Mutations in a minibinder against Acinetobacter baylyi UreE

The target is the urease accessory protein UreE of Acinetobacter baylyi, and the binder is a designed protein of 87 residues.

Target sequence: MKIYTQRLDEIASDQTFETLELTFDTRQKSRFRATLTNGTDIGADLPRTGILRSGSFIATNEGDILRIDAKPEQLMQVTAKTDFELLKAAYHLGNRHVPLMLTPYALYFEPDHVLAEMVEGLGLQVKQVEHAFEPESGAYAQHNHDHRLSPIKSLHHVH

Starting binder: GKEFKEFLKLLEKLLKSKDRIEKGDLMQEAADIMYKHVGSPAFDVKKISKKDRKLLKKLFKELEKKGIPPQYMVPRGNFLEEVMKDQ

Computed backbone of the complex, before any changes:
Amino acid sequence: MKIYTQRLDEIASDQTFETLELTFDTRQKSRFRATLTNGTDIGADLPRTGILRSGSFIATNEGDILRIDAKPEQLMQVTAKTDFELLKAAYHLGNRHVPLMLTPYALYFEPDHVLAEMVEGLGLQVKQVEHAFEPESGAYAQHNHDHRLSPIKSLHHVH
Amino acid sequence: GKEFKEFLKLLEKLLKSKDRIEKGDLMQEAADIMYKHVGSPAFDVKKISKKDRKLLKKLFKELEKKGIPPQYMVPRGNFLEEVMKDQ
């Protein structure tokens, strides 16, 4: 079983790679197992430097390269008649501390009937769709959750 | 192919839409086609006619000017980068 241990910022234009589709839950992990489309099992043991975004590359020490693609998954989609309504929805969903994906005309979050009812109560359209999930990084996505004893300098840096 | 032509039609409809809910729905439909068919011959940049590539490149540029960058419908960067290359 090949073990991918490196994160690559970029690859040369002539380098080959295979692709691996992963959901957001797995892309948050630095250690995981997966199966390629051809049935080959692989492992990852990556530096803890954040979420694998769609289009990220990982490599073995032997030079094998995978591109990670976000796998479509069940999400709730929010749409609105005006930008201001959508902005308000993003504010209220953000206050619930759930992962939220922002696009120009829609918001996406993981299925949750309580949140869906809240958004419908604001008068907005909510429906379940399949979509790749790449939620916004928070001001404290990498740092805040592990360390609350230190001054919050890193929060001000993130923005 | 058929799937590629459907994708182009969705992008054209998105450019003309004045309904924000419809825009969100069209973006989702375009993304659905891309997720199902990227990597197939229908979405191989080398197999798409020069005319269709030119049209797609134009549509992506027009959408970006309207505040709809193509990555919201084409989450896999390789296809988008190949389409946007100057040849």
């Amino acid at each position: 079983m090949k073990i991918y241990t490196q994160r690559l910022d970029e690859i040369a234009s002539d380098q080959t790679f295979e692709t691996l589709e992963l959901t957001f839950d797995t892309r948050q992990k630095s250690r995981f197992r997966a199966t390629l489309t051809n049935g080959t099992d692989i492992g990852a043991d990556l530096p803890r430097t954040g979420i694998l975004r769609s289009g990220s590359f990982i490599a073995t020490n032997e030079g094998d390269i995978l591109r990670i693609d976000a796998k479509p998954e069940q999400l709730m989609q929010v749409t609105a008649k005006t930008d201001f309504e959508l902005l308000k929805a993003a504010y209220h969903l953000g206050n619930r501390h759930v992962p939220l994906m922002l696009t120009p005309y829609a918001l996406y979050f993981e299925p949750d009937h309580v949140l869906a009812e809240m958004v419908e109560g604001l008068g907005l359209q909510v429906k379940q769709v399949e979509h790749a999930f790449e939620p916004e990084s928070g001001a404290y996505a990498q740092h805040n959750h592990d360390h609350r004893l230190s001054p919050i300098k890193s929060l001000h840096h993130v923005h | 192919g058929k799937e590629f032509k459907e994708f182009l039609k969705l992008l054209e409809k998105l450019l003309k839409s004045k309904d924000r809910i419809e825009k969100g729905d069209l973006m989702q439909e375009a993304a659905d086609i891309m997720y199902k068919h990227v990597g197939s011959p229908a979405f191989d940049v080398k197999k798409i006619s020069k005319k269709d590539r030119k049209l797609l490149k134009k549509l992506f540029k027009e959408l970006e000017k309207k505040g709809i960058p193509p990555q919201y419908m084409v989450p896999r960067g390789n296809f988008l980068e190949e389409v946007m290359k100057d040849q």

The site is a surface of strands and loops that includes target Lys81, Tyr105, Lys127 and His131, faced mainly by the binder's second helix. All structures and effects are computed, not measured. Mutations are in the binder, and the partners named for them are in the target. Each mutant is made from the baseline, the best design so far, and replaces it only if predicted to bind better.

1. Ile21Tyr/Gly24Tyr/Asp32Lys. Ile21 rests against target Ala80 and Lys81, the Gly24 backbone hydrogen-bonds to Gln77, and Asp32 grazes Glu130. The mutant is predicted to be a far weaker binder. No reliable complex emerges, possibly because two added rings crowd the helix face.

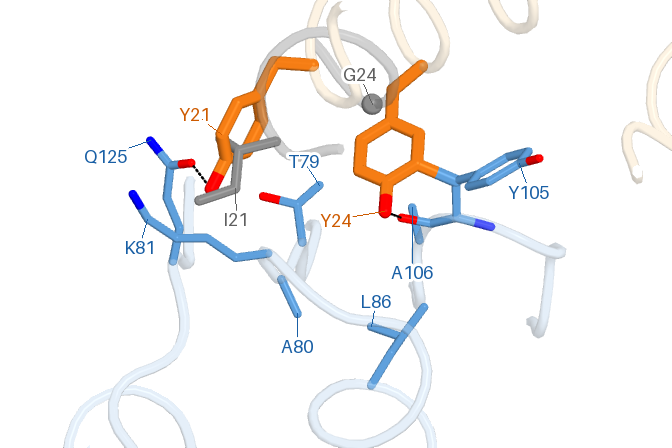
Ile21Tyr and Gly24Tyr near target Ala80, Lys81 and Tyr105, with old side chains gray, new ones orange and target residues blue. Each close-up shows one of several predicted models, with close polar atoms joined by dashes; the text goes by what most predictions agree on, which may be fewer bonds.

2. Arg20Pro/Asp25Gln. Arg20 forms a salt bridge with target Asp83 and touches Lys81, Thr82 and Tyr105; Asp25 pairs with Lys127. Predicted affinity worsens sharply, and the binder's placement becomes uncertain. Neither replacement can form a salt bridge, and proline may also disturb the helix.

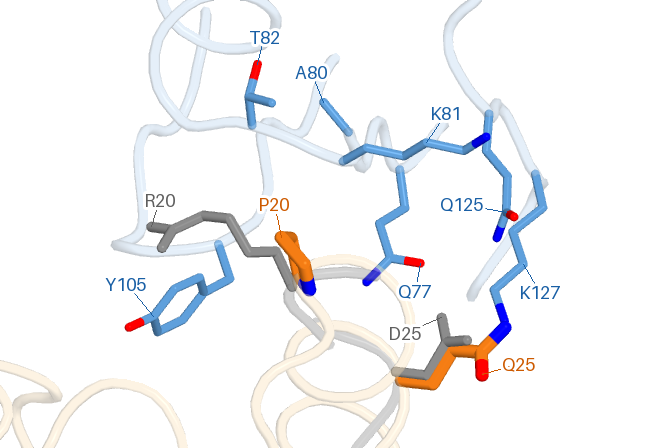
Arg20Pro and Asp25Gln, overlaid on the baseline pose, with target Lys81, Tyr105 and Lys127.

3. Gln28Phe/Tyr35Trp/Lys66Ser. Gln28 hydrogen-bonds to target Tyr108 and the Glu130 backbone and touches Val129 and His131. Tyr35 contacts Pro72, His131 and Ala132, bonding to the Ala132 backbone, while Lys66 brushes Tyr105. Computed binding stays about the same, so the baseline is unchanged. Phe28 lies against Val129 and His131, Trp35 meets Ala70 and Ala132, and Ser66 has no steady partner. Aromatic packing may offset the lost hydrogen bonds.

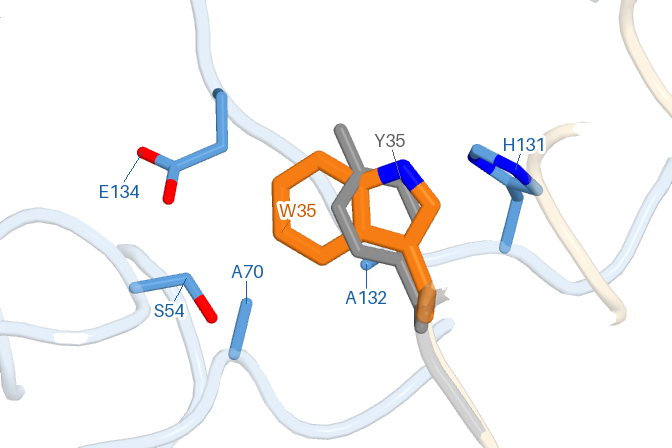
Tyr35Trp, with the old binder overlaid on the new pose, beside target Ala70, His131 and Ala132.

4. Asp25Met/Tyr35Ile. Asp25 pairs with target Lys127, and Tyr35 lies against Pro72, His131 and Ala132. These changes appear to leave predicted affinity much lower. The model finds no dependable arrangement, plausibly because a charge pair and a broad aromatic contact disappear together.

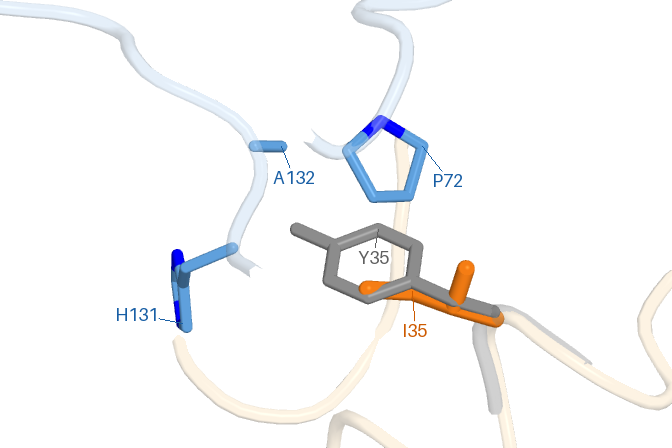
Tyr35Ile, overlaid on the baseline pose, with target Pro72, His131 and Ala132.

5. Gly24Asn/Ile68Met. Gly24 bonds through its backbone to target Gln77, and Ile68 touches Tyr105. Modelled binding drops. Met68 keeps its contact, but Asn24 only skims its neighbours, and the links from binder Asp25 to Lys127 and binder Gln28 to Tyr108 vanish. A side chain at 24 may push the helix out of place.

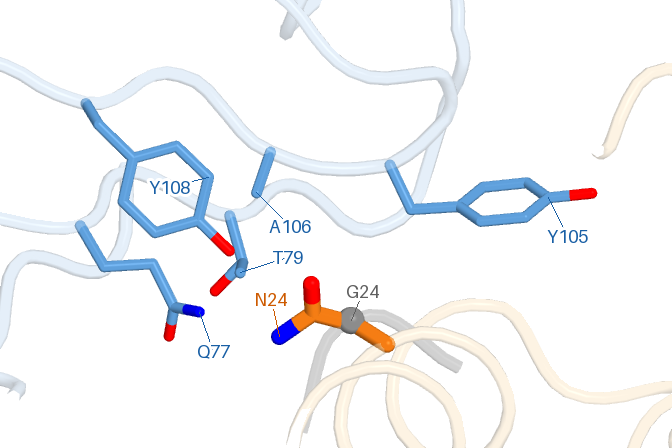
Gly24Asn among target Gln77, Thr79, Tyr105 and Tyr108.

6. Arg20Ile/Gln28Leu/Arg76Asn. Arg20 pairs with target Asp83, Gln28 bonds to Tyr108 and Glu130, and Arg76 grazes Asp69. The result is expected to be a much weaker binder, with no trustworthy docking. Since Phe28 is tolerated in mutant 3, losing Arg20 is the likelier cause.

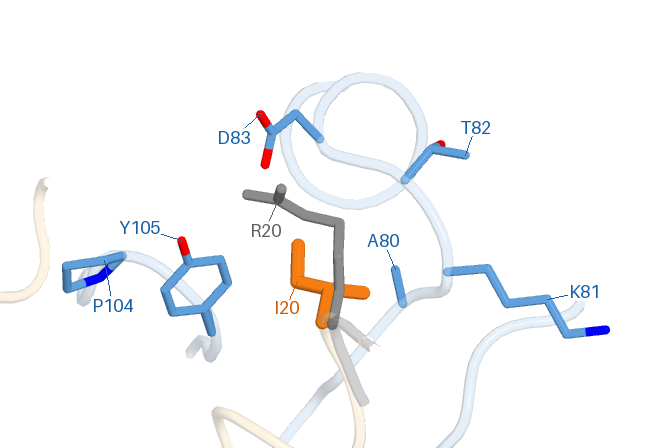
Arg20Ile, overlaid on the baseline pose, with target Lys81, Asp83 and Tyr105.

7. Asp25Phe/Ile68Leu/Asn78Ile. Asp25 pairs with target Lys127, Ile68 touches Tyr105, and Asn78 brushes Phe17 and Arg67. Predicted affinity worsens. Phe25 leans on Lys127, Leu68 on Pro104 and Tyr105, and Ile78 on Phe17. The added nonpolar contact apparently fails to repay the lost salt bridge.

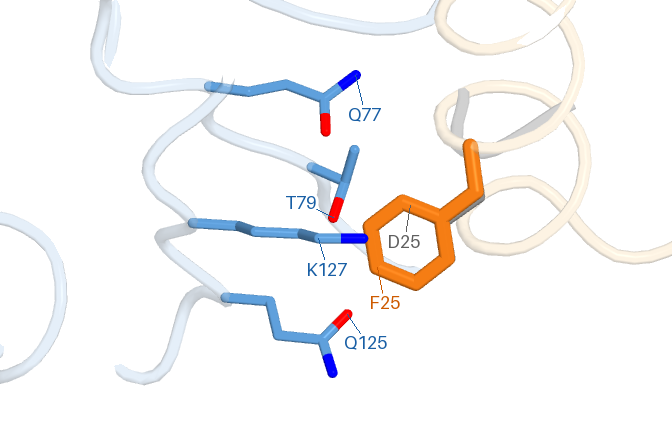
Asp25Phe with target Gln77, Gln125 and Lys127.

8. Arg20Tyr/Ile21Trp/Lys23Asp. Arg20 pairs with target Asp83, Ile21 touches Ala80 and Lys81, and Lys23 lies along Tyr105 and hydrogen-bonds to it. Computed binding goes down steeply. No credible complex remains; added bulk and the loss of two positive charges could both contribute.

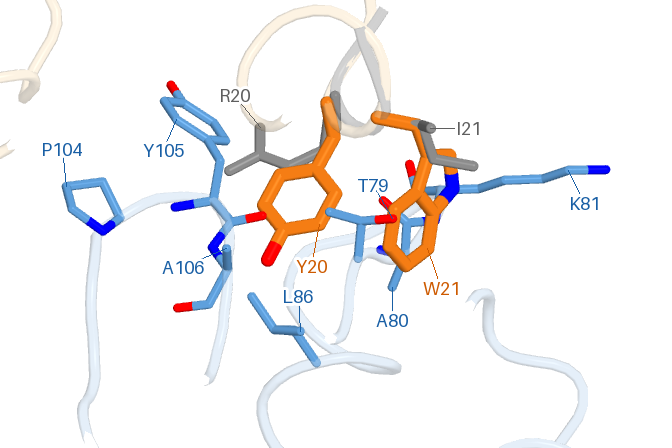
Arg20Tyr and Ile21Trp, overlaid on the baseline pose, with target Ala80, Lys81 and Tyr105.

9. Lys23His/Tyr72Phe. Lys23 bonds to target Tyr105, and Tyr72 rests on Thr103 and Pro104. The pair seems to leave predicted affinity lower. Both replacements keep the packing, but His23 makes no hydrogen bond, and binder Gln28 loses its bond to Tyr108. Those polar losses may account for the decline.

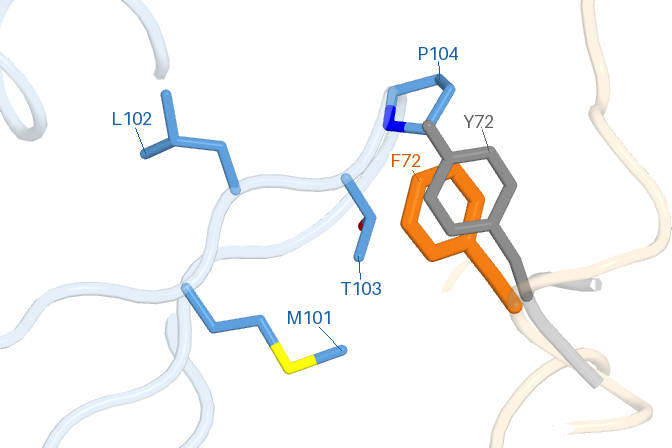
Tyr72Phe with target Thr103 and Pro104.

10. Lys23Gln/Gln28Ser/Gly67Tyr. Lys23 bonds to target Tyr105, Gln28 spans Tyr108 and Val129 to His131, and Gly67 grazes Pro104. Modelled binding drops sharply. Gln23 touches Tyr105 without bonding, and Tyr67 adds little contact. Ser28 bonds to Gln77 and Tyr108 but seems too short to cover Val129 and His131.

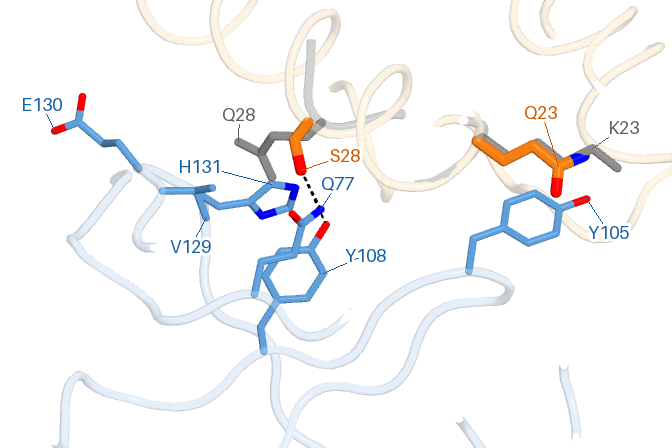
Gln28Ser and Lys23Gln with target Gln77, Tyr105, Tyr108 and His131.

11. Ile21Leu/Met27Phe/Tyr35His. Ile21 touches target Ala80 and Lys81, Met27 touches Tyr105, and Tyr35 sits by Pro72, His131 and Ala132. The mutant is predicted to bind far more weakly. The binder shifts, bringing Leu21 to Thr79, Phe27 to Pro104 and Tyr105, and His35 to Ser54. The move breaks the salt bridge from binder Asp25 to Lys127, probably part of the cost.

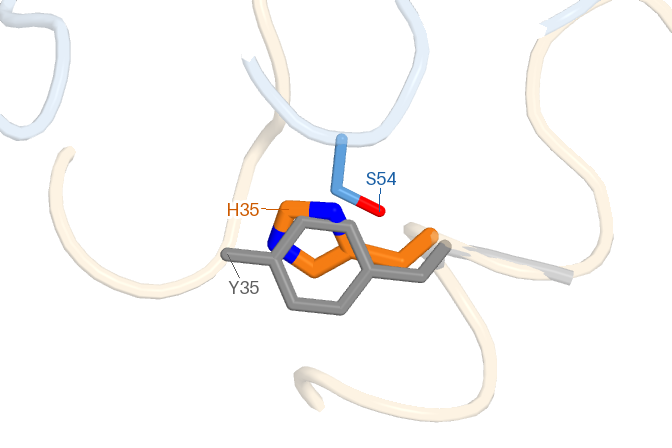
Tyr35His, with the old binder overlaid on the new pose, beside target Ser54.

12. Asp32Asn/Leu55Lys. Asp32 grazes target Glu130, and Leu55 has no steady partner. Predicted affinity improves, and this mutant becomes the baseline. Asn32 hydrogen-bonds to the Glu130 backbone, while Lys55 stays out of contact. The amide likely helps by supplying a donor and removing a negative charge beside a glutamate, although it is not tested alone.

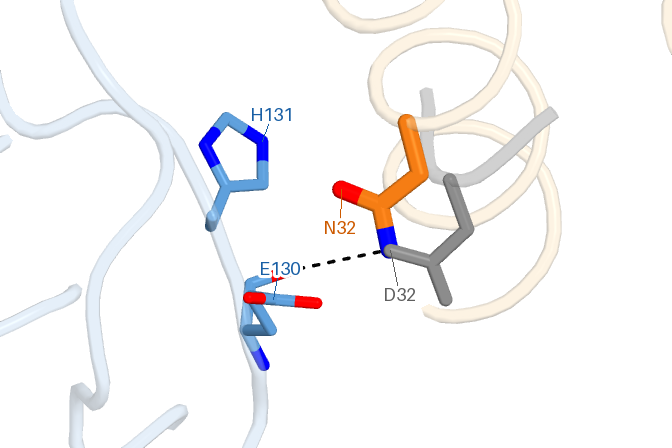
Asp32Asn with target Glu130 and His131.

13. Glu29Gln/Ala31Ser. Glu29 has no lasting target contact, and Ala31 rests on target His131. Computed binding goes up, and both mutations join the baseline. Ser31 adds a hydrogen bond to His131, binder Tyr35 bonds to Glu134, and binder Lys36 pairs with Glu130. Gln29 still has no partner, but shedding another negative charge may suit this acidic patch.

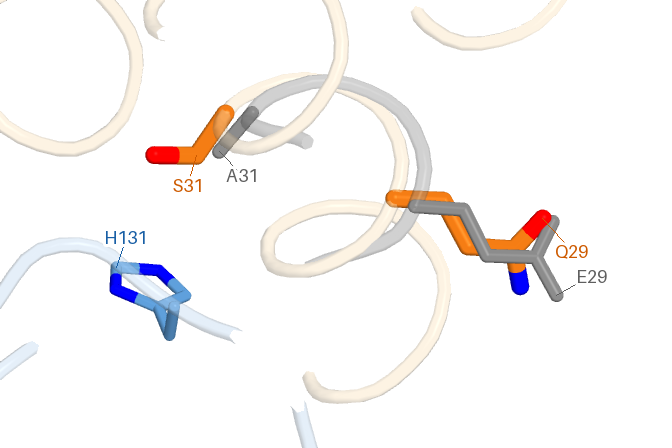
Ala31Ser and Glu29Gln with target His131.

14. Ser31Ala/Asn32Asp. Ser31 bonds to target His131, while Asn32 in this baseline only brushes Pro72, Glu130 and His131. Restoring the starting residues appears to leave predicted affinity much lower. The His131 bond and the salt bridge from binder Lys36 to Glu130 disappear, consistent with this patch favoring neutral polar groups at 31 and 32.

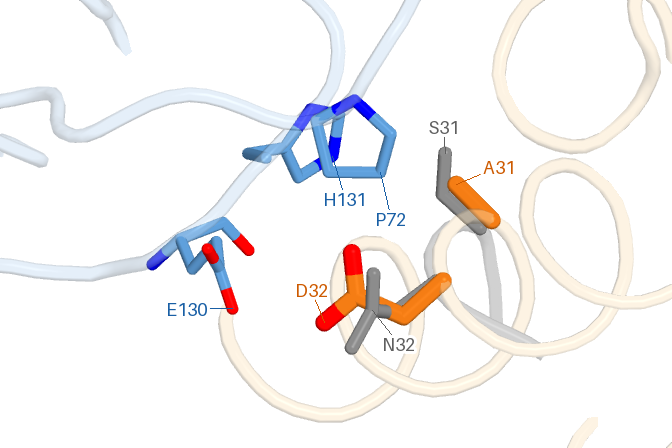
Asn32Asp and Ser31Ala with target Pro72, Glu130 and His131.

15. Gln28Trp/Tyr35Phe/Tyr72His. Gln28 contacts target Val129 to His131, Tyr35 bonds to Glu134, and Tyr72 touches Thr103 and Pro104. Modelled binding drops steeply. Trp28 keeps the glutamine's contacts, but Phe35 lacks the hydroxyl for Glu134, and His72 reaches only Pro104. The links from binder Gly24 to Gln77 and binder Lys36 to Glu130 also go, so the cost is probably shared.

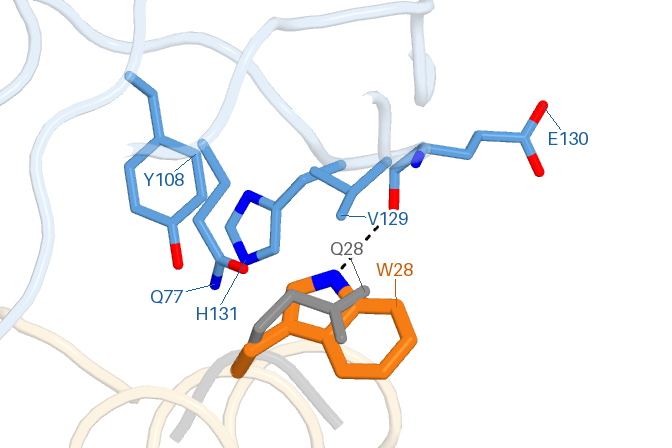
Gln28Trp with target Val129, Glu130 and His131.

16. Arg20Ser/Gly67Leu. Arg20 pairs with target Asp83 and touches Lys81, Thr82 and Tyr105; Gly67 grazes Pro104. The mutant is expected to be a weaker binder. Ser20 retains only Lys81 and Tyr105, and Leu67 adds little. The missing salt bridge is a likely cause, as in the other Arg20 mutants.

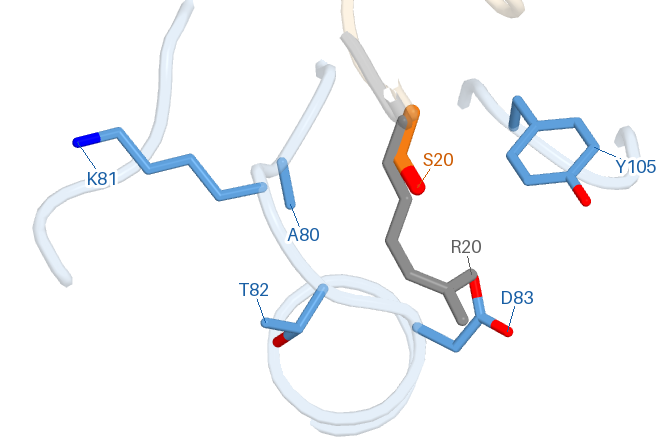
Arg20Ser with target Lys81, Asp83 and Tyr105.

17. Gly24Ala/Ser31Ala. Gly24 bonds through its backbone to target Gln77, and Ser31 bonds to His131. Predicted affinity worsens. Ala24 touches Tyr105, but both hydrogen bonds are gone. Even a methyl group at 24 may be too large, though its effect cannot be separated from that of losing the serine.

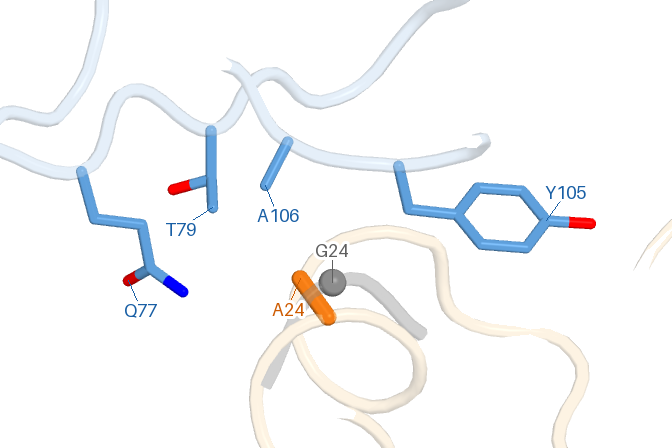
Gly24Ala with target Gln77, Thr79 and Tyr105.

18. Phe4Leu/Gln28Arg/Met73Leu. Gln28 touches target Val129 and His131 and bonds to the Glu130 backbone; Phe4 and Met73 have no steady partners. Computed binding goes up, and all three mutations are kept. Arg28 preserves the packing but loses the bond and sits near the like-charged Lys127, while neither leucine engages the target. Binder Asn32, Lys36 and Val38 gain contacts with His131, Pro72 and Arg67, respectively. The mutated residues' own contacts do not explain the gain.

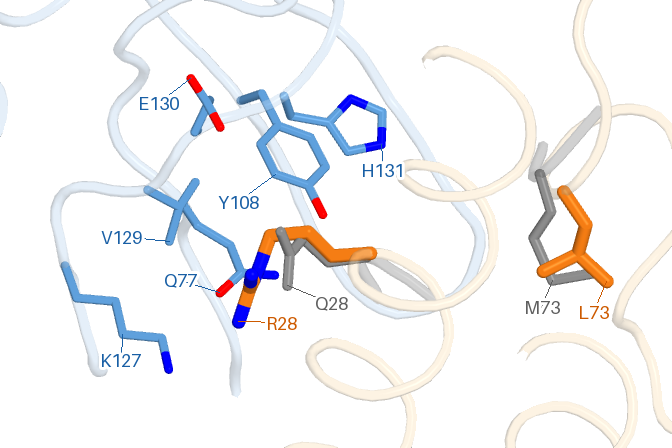
Gln28Arg and Met73Leu with target Lys127, Val129 and His131.

Mutant 18 is the best design overall, carrying Phe4Leu/Gln28Arg/Glu29Gln/Ala31Ser/Asp32Asn/Leu55Lys/Met73Leu. It is predicted to bind far better than the starting design, and its interface is modelled with confidence.

Final binder: GKELKEFLKLLEKLLKSKDRIEKGDLMRQASNIMYKHVGSPAFDVKKISKKDRKKLKKLFKELEKKGIPPQYLVPRGNFLEEVMKDQ

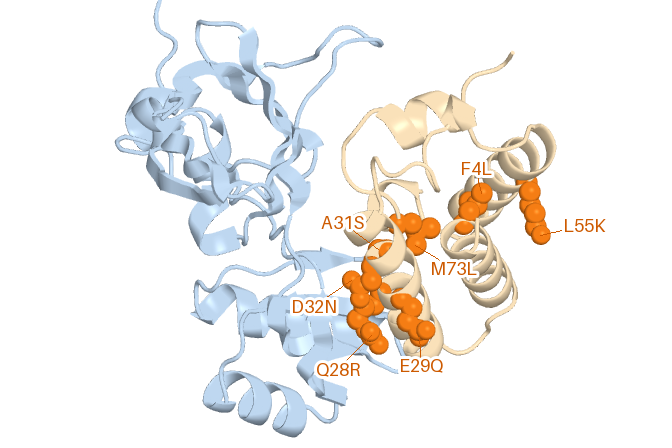
The final complex, with the target pale blue, the binder pale orange and side chains that differ from the start as orange spheres.

The predictions favor a helix held by complementary charges: binder Arg20 with target Asp83, Asp25 with Lys127, and Lys36 with Glu130. They favor glycine at binder position 24, next to target Gln77, and the neutral polar Ser31 and Asn32, which bond to His131 and the Glu130 backbone. Position 28 seems to need enough length to cover target Val129 and His131. Position 35 suits a large aromatic residue with a hydrogen-bond donor, with tyrosine reaching target Glu134. Binder Ile21 supplies packing against target Thr79 and Ala80, while binder Lys23, Met27, Ile68 and Tyr72 cover target Thr103 to Tyr105.

The predictions disfavor replacing Arg20 or Asp25, adding bulk at 21 or 24, shortening 23, 28 or 35, and placing an acidic residue at 32. Because every mutant combines several changes, these preferences remain inferences about individual positions.